The target is a putative repressor of the acrEF/envCD operon from Atlantibacter, or possibly one domain of that protein.

Target sequence: MRKTKLDSMRTRQLLIDTAIQEFARRGVSSTTLTDIADAAHVTRGAIYWHFSSKAELFNEIWKQQVELKEEIAVNNMTEDDSDPLTALRQKLITLLKTVATDPKYRALMEILYHKCEFTEDMITECEIKDITCFDRQSMAAALQRCIDSGQISATLNINVAIILLQSCLNGIISDWLSQPDSFNLFSLVDILVDNMLKMILAEPQQKQTEQSRRHRSVNQAYI

The site lay toward its N-terminus and combined a basic stretch from Met1 to Ser8, a patch at Thr32, Leu33 and Thr34, and a segment from Thr43 to Ser53 that included Arg44, Tyr48 and Trp49. The binder was a helical miniprotein of 64 residues.

Starting binder: SDDEILAVLKEFYEKIESTDDEEEALELMKEYKQKISDYADDNGISSDEEEELALEYEDKLEQQ

Computed backbone of the complex, before any changes:
Amino acid sequence: MRKTKLDSMRTRQLLIDTAIQEFARRGVSSTTLTDIADAAHVTRGAIYWHFSSKAELFNEIWKQQVELKEEIAVNNMTEDDSDPLTALRQKLITLLKTVATDPKYRALMEILYHKCEFTEDMITECEIKDITCFDRQSMAAALQRCIDSGQISATLNINVAIILLQSCLNGIISDWLSQPDSFNLFSLVDILVDNMLKMILAEPQQKQTEQSRRHRSVNQAYI
Amino acid sequence: SDDEILAVLKEFYEKIESTDDEEEALELMKEYKQKISDYADDNGISSDEEEELALEYEDKLEQQ
């Protein structure tokens, strides 16, 4: 019986899904294409037909997450203009809850934080974080909407706020994955997000300090 | 012409089974994909028909 293009796409997807599980379990460097084929119950020839390298398969995992990111962005765009701070809060909550509750997303985060030695033929760690975490451009836009609505001070340095928020998200996820029993991520998400936002919402320092710092840092611009 | 593509695929999978080194296996795959493409070009076989024949052989292997 002739194999259809649809059946081949299903086999390709099976290999991608199997690779996510094997990479998360064994590590990227410790997993061969043959190991993935064995776990998926397909022949070595079949996986080599679909992928010319382990890096190609690795990169395809993250290409598929681009579509999910776009879907999440569309679903979270409703009513952003009416309460931008609540919309930002909900995006942060949704990200951390997804890590805690979605086995596939947890496996992707395990690969990202603990199971991959990045090489030059792979998508970069920074690019993966922009795909799977709250990306810097979207975060900047969300913060700017909060400033425009008056919910956050116009003196906020958006670049500093992004560094702080991303550092908190990365640390929470990485630490939880390393030792999931150390705290209950799902039950703590609201408190963690609220404290991250409190750090950003702190009252601004006097304008004199801002001008002095900007003048001294002409060579070192605020990012 | 169908039989010739299937014979190339058979040779490829037999060589793959005898190869322990993954890098060598991937290079063999590149070589055999090029052979199939060259044969298809030489015989006026469309890329859709070429893909269907490769998928047909892949299905036979999975049934083993």

All structures and effects on binding described here were computed, not measured. Each candidate was made from, and compared with, the best design so far, called the reference. At first this was the starting binder, which had no reliable placement on the target.

The first candidate, with methionine in place of Leu26 in the binder's second helix, was a poorer predicted binder. Neither version settled convincingly on the target, so no contact could explain the difference.

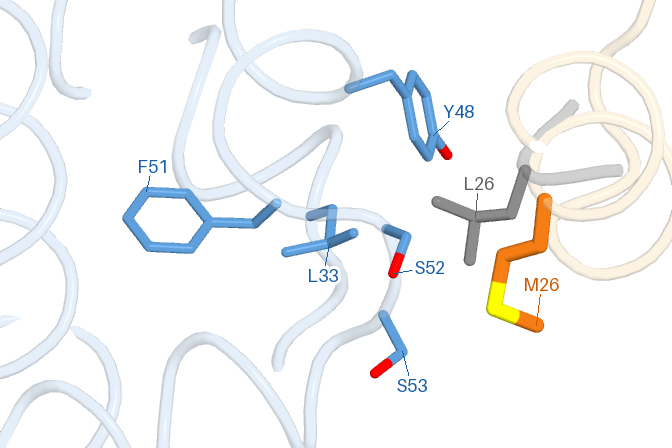
Methionine in place of binder Leu26 near target Leu33, Tyr48 and Ser52, with the old side chain gray, the new one orange and target residues blue. Each close-up shows one of several predicted models, with close polar atoms joined by dashes; the description keeps to bonds found in a majority of the models.

Methionine in place of Glu17, in the first helix, together with glutamine in place of Leu26, was predicted to be harmless. The binding mode remained uncertain, so this said little about either position, and the reference stayed.

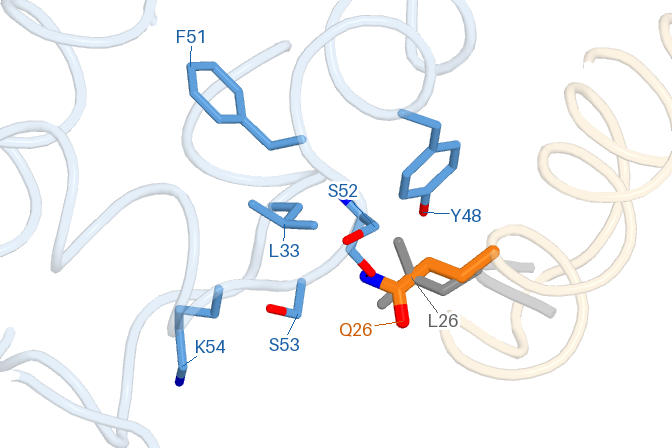
Glutamine in place of binder Leu26, with target Leu33, Tyr48 and Ser52.

Tryptophan in place of Tyr13, tyrosine in place of Glu22 and tryptophan in place of Glu51 were together predicted to be harmful. Each helix received added aromatic bulk, but without a dependable pose the loss could not be traced to any one edit.

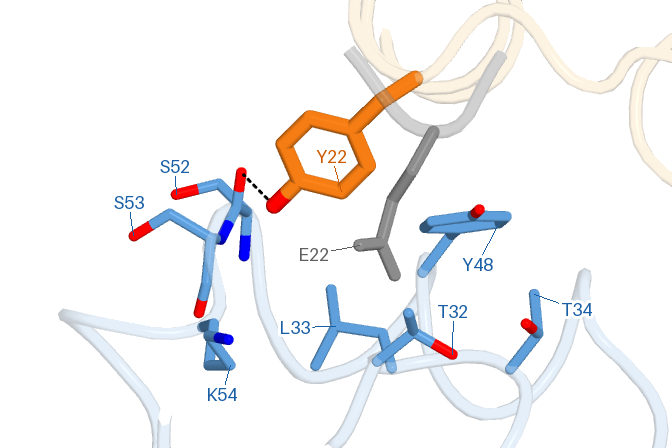
Tyrosine in place of binder Glu22, with target Thr32, Leu33, Thr34 and Tyr48.

In the third helix, glutamine in place of Leu53 and tyrosine in place of Leu61 were predicted to be tolerated. Neither new side chain held a consistent contact with the target, and neither was kept.

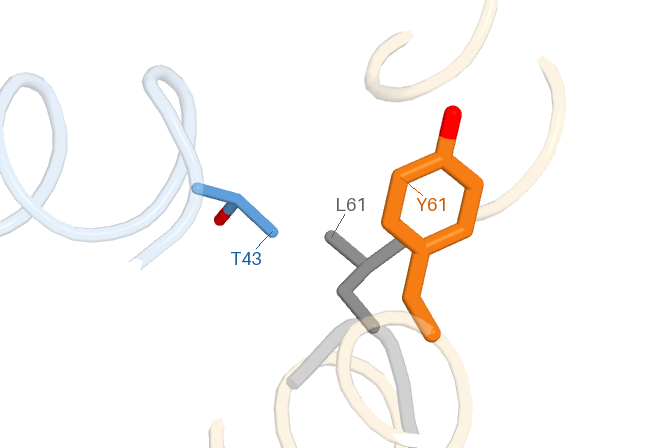
Tyrosine in place of binder Leu61, with target Thr43.

Aspartate in place of Glu22, early in the second helix, gave a better predicted binder and became the reference. There was now a credible pose, in which Asp22 packed against target Leu33 and Tyr48 and hydrogen-bonded to the Leu33 backbone, Thr34 and Tyr48. The charge was unchanged, which suggested that reach mattered: a side chain one methylene shorter may have held its carboxylate at a better distance from these donors.

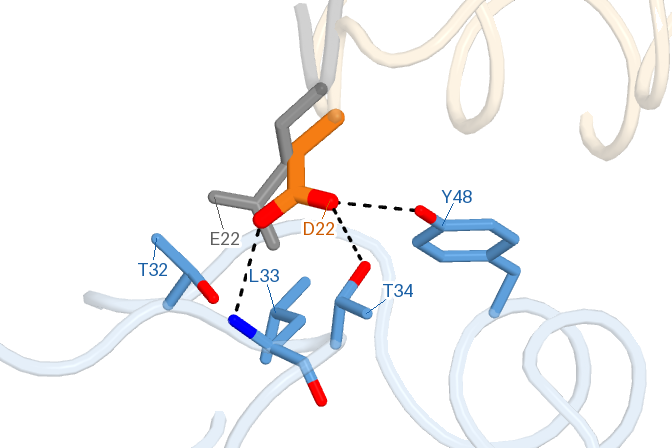
Aspartate in place of binder Glu22, with target Thr32, Leu33, Thr34 and Tyr48.

Arginine in place of Lys33, farther along that helix, made no appreciable predicted difference. Both long, basic side chains lay against target Trp49 and hydrogen-bonded to its backbone, apparently doing the same job. Lysine stayed.

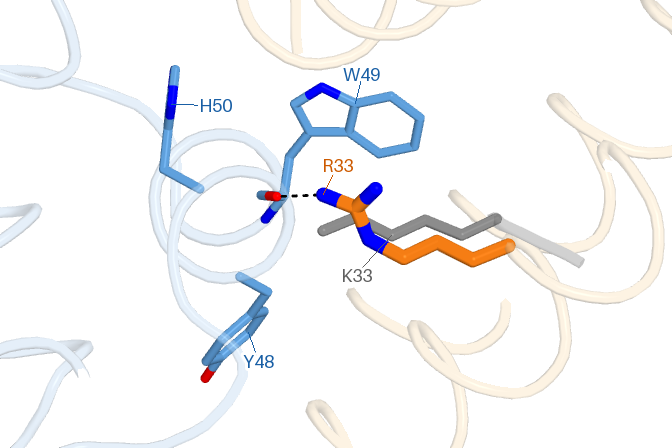
Arginine in place of binder Lys33, with target Tyr48, Trp49 and His50.

Tyrosine in place of Leu55, in the third helix, was also predicted to be neutral. Leucine had rested on target Thr4 and Lys5, whereas the ring lay on Lys5 and Ser8. Binder Tyr13 gained packing on target Gly45 and binder Glu56 a salt bridge with target Arg2, while hydrogen bonds to target Thr11 and Thr43 disappeared. These changes may have cancelled out, and the edit was dropped.

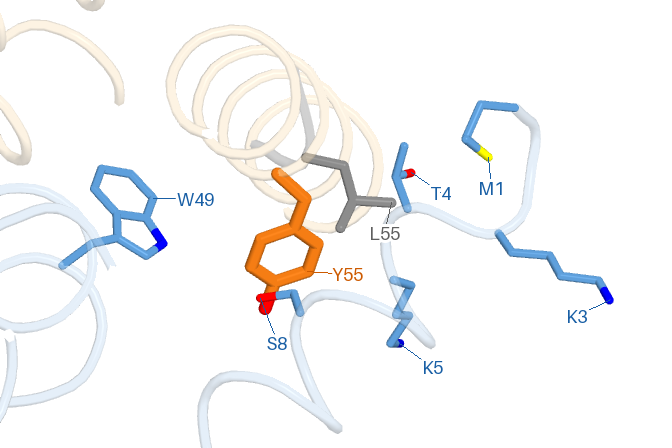
Tyrosine in place of binder Leu55, with target Thr4, Lys5 and Ser8.

The candidate with valine in place of Glu11 and aspartate in place of Glu52 was a far better predicted binder, and both edits were carried forward. Position 11, in the first helix, made no steady target contact either way. In the third helix, Asp52 formed a salt bridge with target Lys5 that glutamate had not. Binder Glu17 also settled against target Thr43 and Arg44, bonding to the Arg44 backbone, while hydrogen bonds to target Ser8, Thr43 and His50 were lost elsewhere. The salt bridge and the reseating were plausible causes, but neither edit was tested alone.

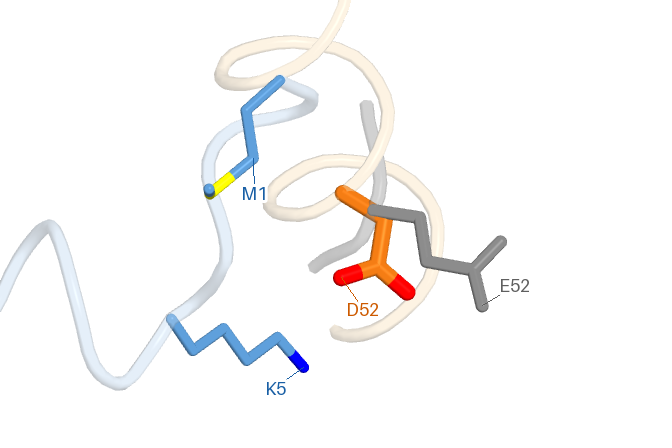
Aspartate in place of binder Glu52, with target Met1 and Lys5.

Tyrosine in place of Glu17 was predicted to be damaging. Glutamate had packed on target Thr43 and Arg44 and bonded to the backbone of Arg44 and Gly45. Tyrosine still engaged these residues, but no longer packed on Arg44. Binder Asp20 also lost its salt bridge with that arginine, and binder Asp22 its contacts with target Thr32 and the Thr34 backbone. The ring seemed to find a place at its neighbors' expense.

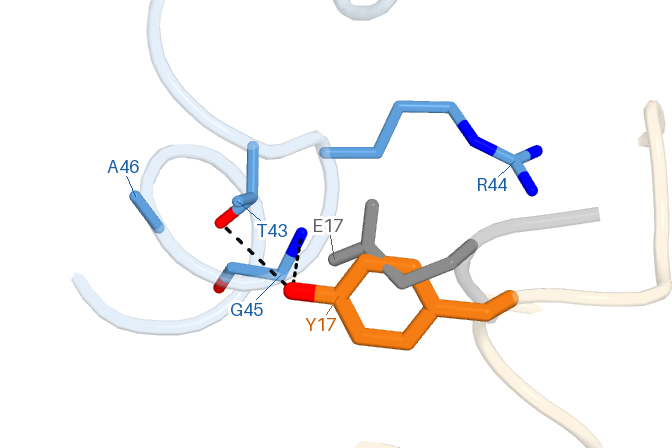
Tyrosine in place of binder Glu17, with target Thr43, Arg44 and Gly45.

With tyrosine in place of Ile36, in the second helix, the candidate was a far poorer predicted binder. Isoleucine had only grazed target Trp49, and tyrosine made no lasting target contact. Binder Glu58 gained contacts with target Ser8 and Trp49, but binder Glu17 lost its hold on target Thr43 and Arg44. The larger side chain may have disturbed helix packing and shifted the binder on the site.

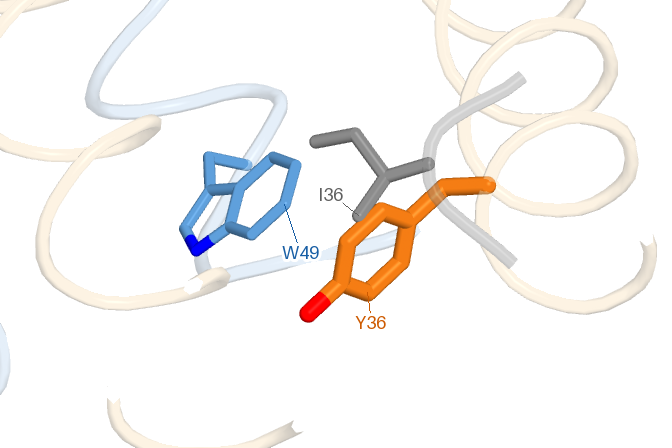
Tyrosine in place of binder Ile36, with target Trp49.

Glycine in place of Ala25, aspartate in place of Glu56 and alanine in place of Glu58 were jointly predicted to be helpful, and this candidate became the reference. In the second helix, Gly25 only brushed target Tyr48, where alanine had packed. In the third, Asp56 kept the salt bridge with target Arg2, while Ala58 gave up glutamate's packing and salt bridge with target Lys3. The backbone of binder Glu17 gained a hydrogen bond to target Arg44. Smaller side chains may have allowed a closer fit, but the contacts did not clearly explain the gain or single out an edit.

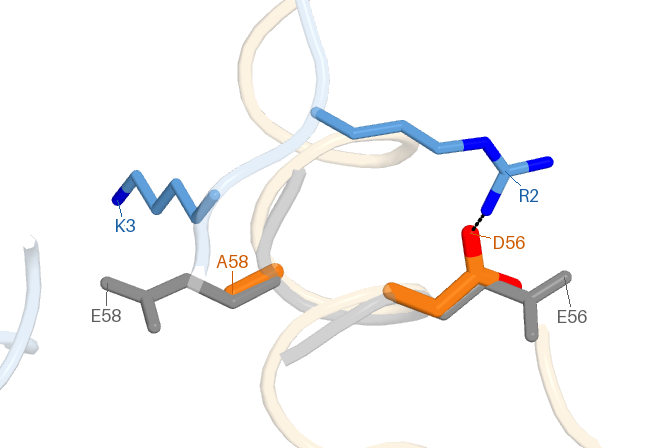
Alanine in place of binder Glu58 and aspartate in place of binder Glu56, with target Arg2 and Lys3.

Glutamate in place of Asp56, with arginine in place of Gln63, was predicted to be harmless. The salt bridge with target Arg2 disappeared, suggesting that it was dispensable, and position 63, near the binder's C-terminus, skimmed target Met1 as before. The reference was retained.

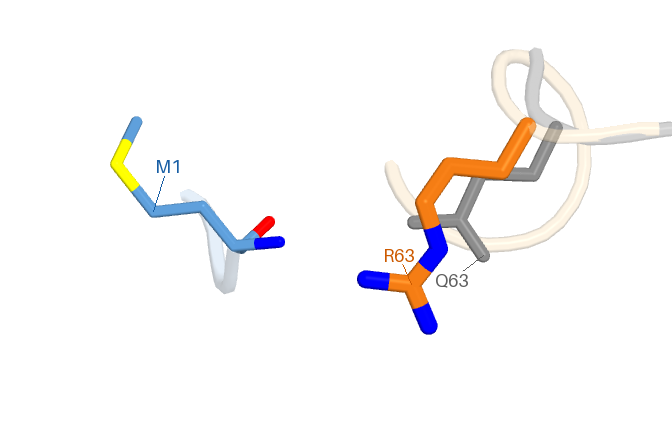
Arginine in place of binder Gln63, with target Met1.

Asparagine in place of Leu26, glutamine in place of Lys33 and aspartate in place of Glu51 made a poorer predicted binder. Leucine had packed on target Leu33, Tyr48 and Ser52; the polar asparagine lost Leu33, although it bonded to the backbone of target Phe51. Gln33 stayed against target Trp49 without lysine's hydrogen bond, and Asp51 scarcely reached target Lys5, on which glutamate had packed. Any of these losses could have contributed.

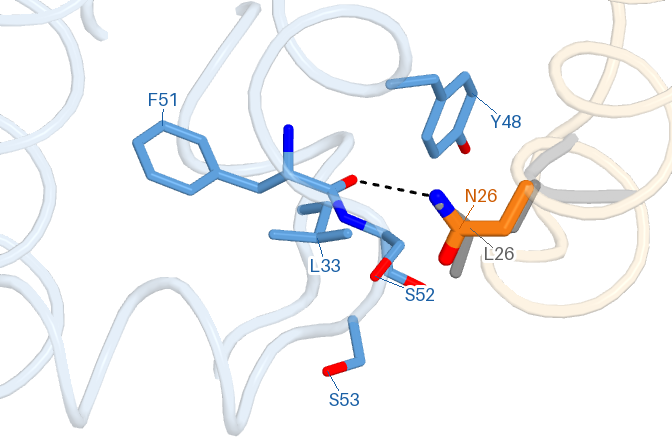
Asparagine in place of binder Leu26, with target Leu33, Tyr48, Phe51 and Ser52.

Alanine in place of Ser18, at the end of the first helix, was predicted to be tolerated. Both small residues sat at the fringe of target Arg44, so the hydroxyl appeared to add little. Serine remained.

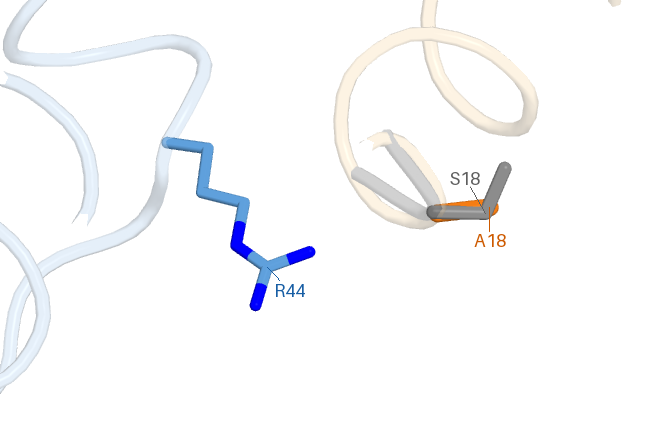
Alanine in place of binder Ser18, with target Arg44.

Leucine in place of Ile16, in the first helix, and phenylalanine in place of Asp59, in the third, were predicted to be very damaging. Leucine packed on target Tyr48 as isoleucine had. Aspartate had lightly touched target Met1, Arg2 and Lys3, while phenylalanine found no steady partner. Binder Tyr32 lost its packing on target Trp49, and binder Glu62 its salt bridge with target Lys3. Binder Glu51 traded packing on target Lys5 for a salt bridge, and binder Leu55 reached target Ser8. Removing an acid beside this basic stretch may have been costly, but the altered branching at position 16 could also have mattered.

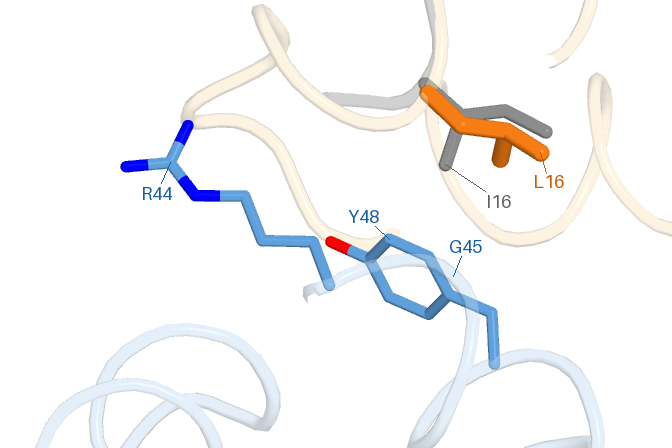
Leucine in place of binder Ile16, with target Arg44, Gly45 and Tyr48.

Isoleucine in place of Leu53 left predicted binding essentially unchanged and was not kept. Neither side chain engaged the target steadily, like the glutamine tried there earlier.

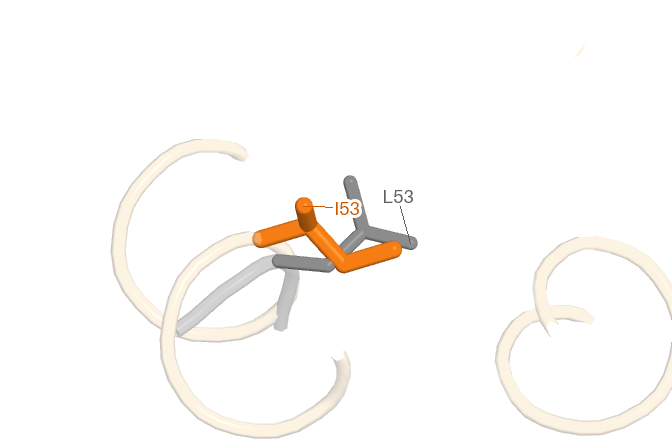
Isoleucine in place of binder Leu53, with no target residue near enough to be drawn.

Lysine in place of Glu17, combined with phenylalanine in place of Gly25, gave a far poorer predicted binder. The design no longer had a reliable pose. Judging from the reference, lysine would have put a positive charge beside target Arg44, where glutamate had accepted backbone hydrogen bonds, and phenylalanine would have crowded target Tyr48. Either might have been enough.

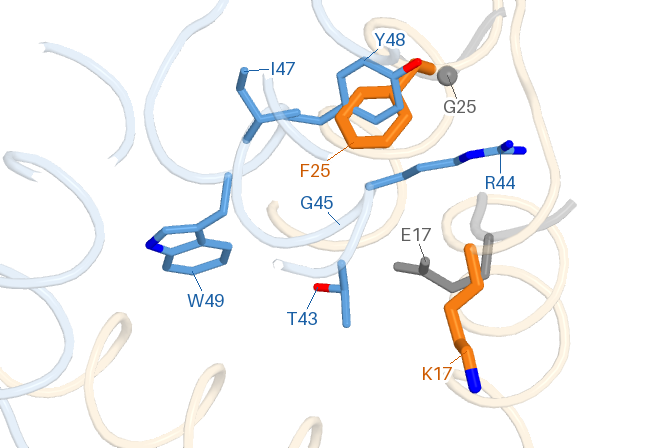
Lysine in place of binder Glu17 and phenylalanine in place of binder Gly25, laid onto the reference's pose, with target Thr43, Arg44, Gly45 and Tyr48.

The best design overall therefore carried Val11, Asp22, Gly25, Asp52, Asp56 and Ala58. It was a far better predicted binder than the start, with a confidently modelled interface.

Final binder: SDDEILAVLKVFYEKIESTDDDEEGLELMKEYKQKISDYADDNGISSDEEEDLALDYADKLEQQ

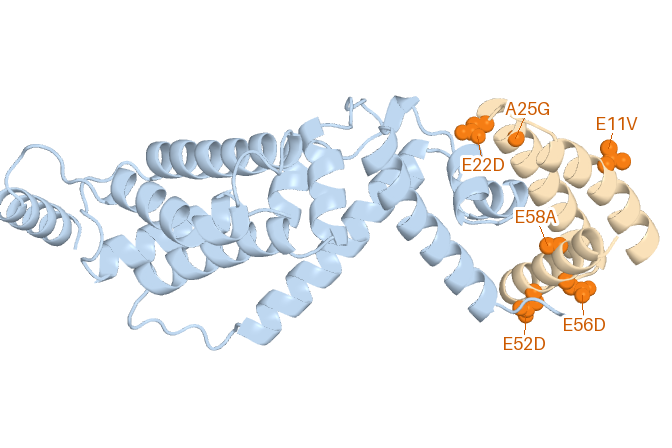
The whole final complex, with the target pale blue, the binder pale orange and side chains that differ from the start as orange spheres.

For this target, the predictions favored compact acids at the polar patches. The clearest case was binder Asp22, bonding to target Thr34, Tyr48 and the nearby backbone. Around target Arg44 they favored binder Glu17, alongside a backbone bond from Thr19 and a salt bridge from Asp20 in the adjoining loop. The target's basic N-terminus was met by an acidic third helix, with binder Glu51 and Asp52 at target Lys5, binder Glu62 at target Lys3 and, less critically, binder Asp56 at target Arg2. Binder Leu55 packed along the same stretch.

Between these patches, the favored design covered target Leu33, Tyr48 and Trp49 with binder Ile16, Leu26, Met29, Tyr32 and Ala54, and placed a long basic side chain, lysine or arginine, at binder position 33 to reach the Trp49 backbone. Position 25 stayed small beside target Tyr48, while positions 18 and 53 tolerated the edits tried.

The predictions argued against tyrosine at binder positions 17 and 36. With less certainty, because the edits came in combination, they also disfavored a positive charge at 17, aromatic bulk at 22, 25 or 59, and shorter polar side chains at 26, 33 and 51.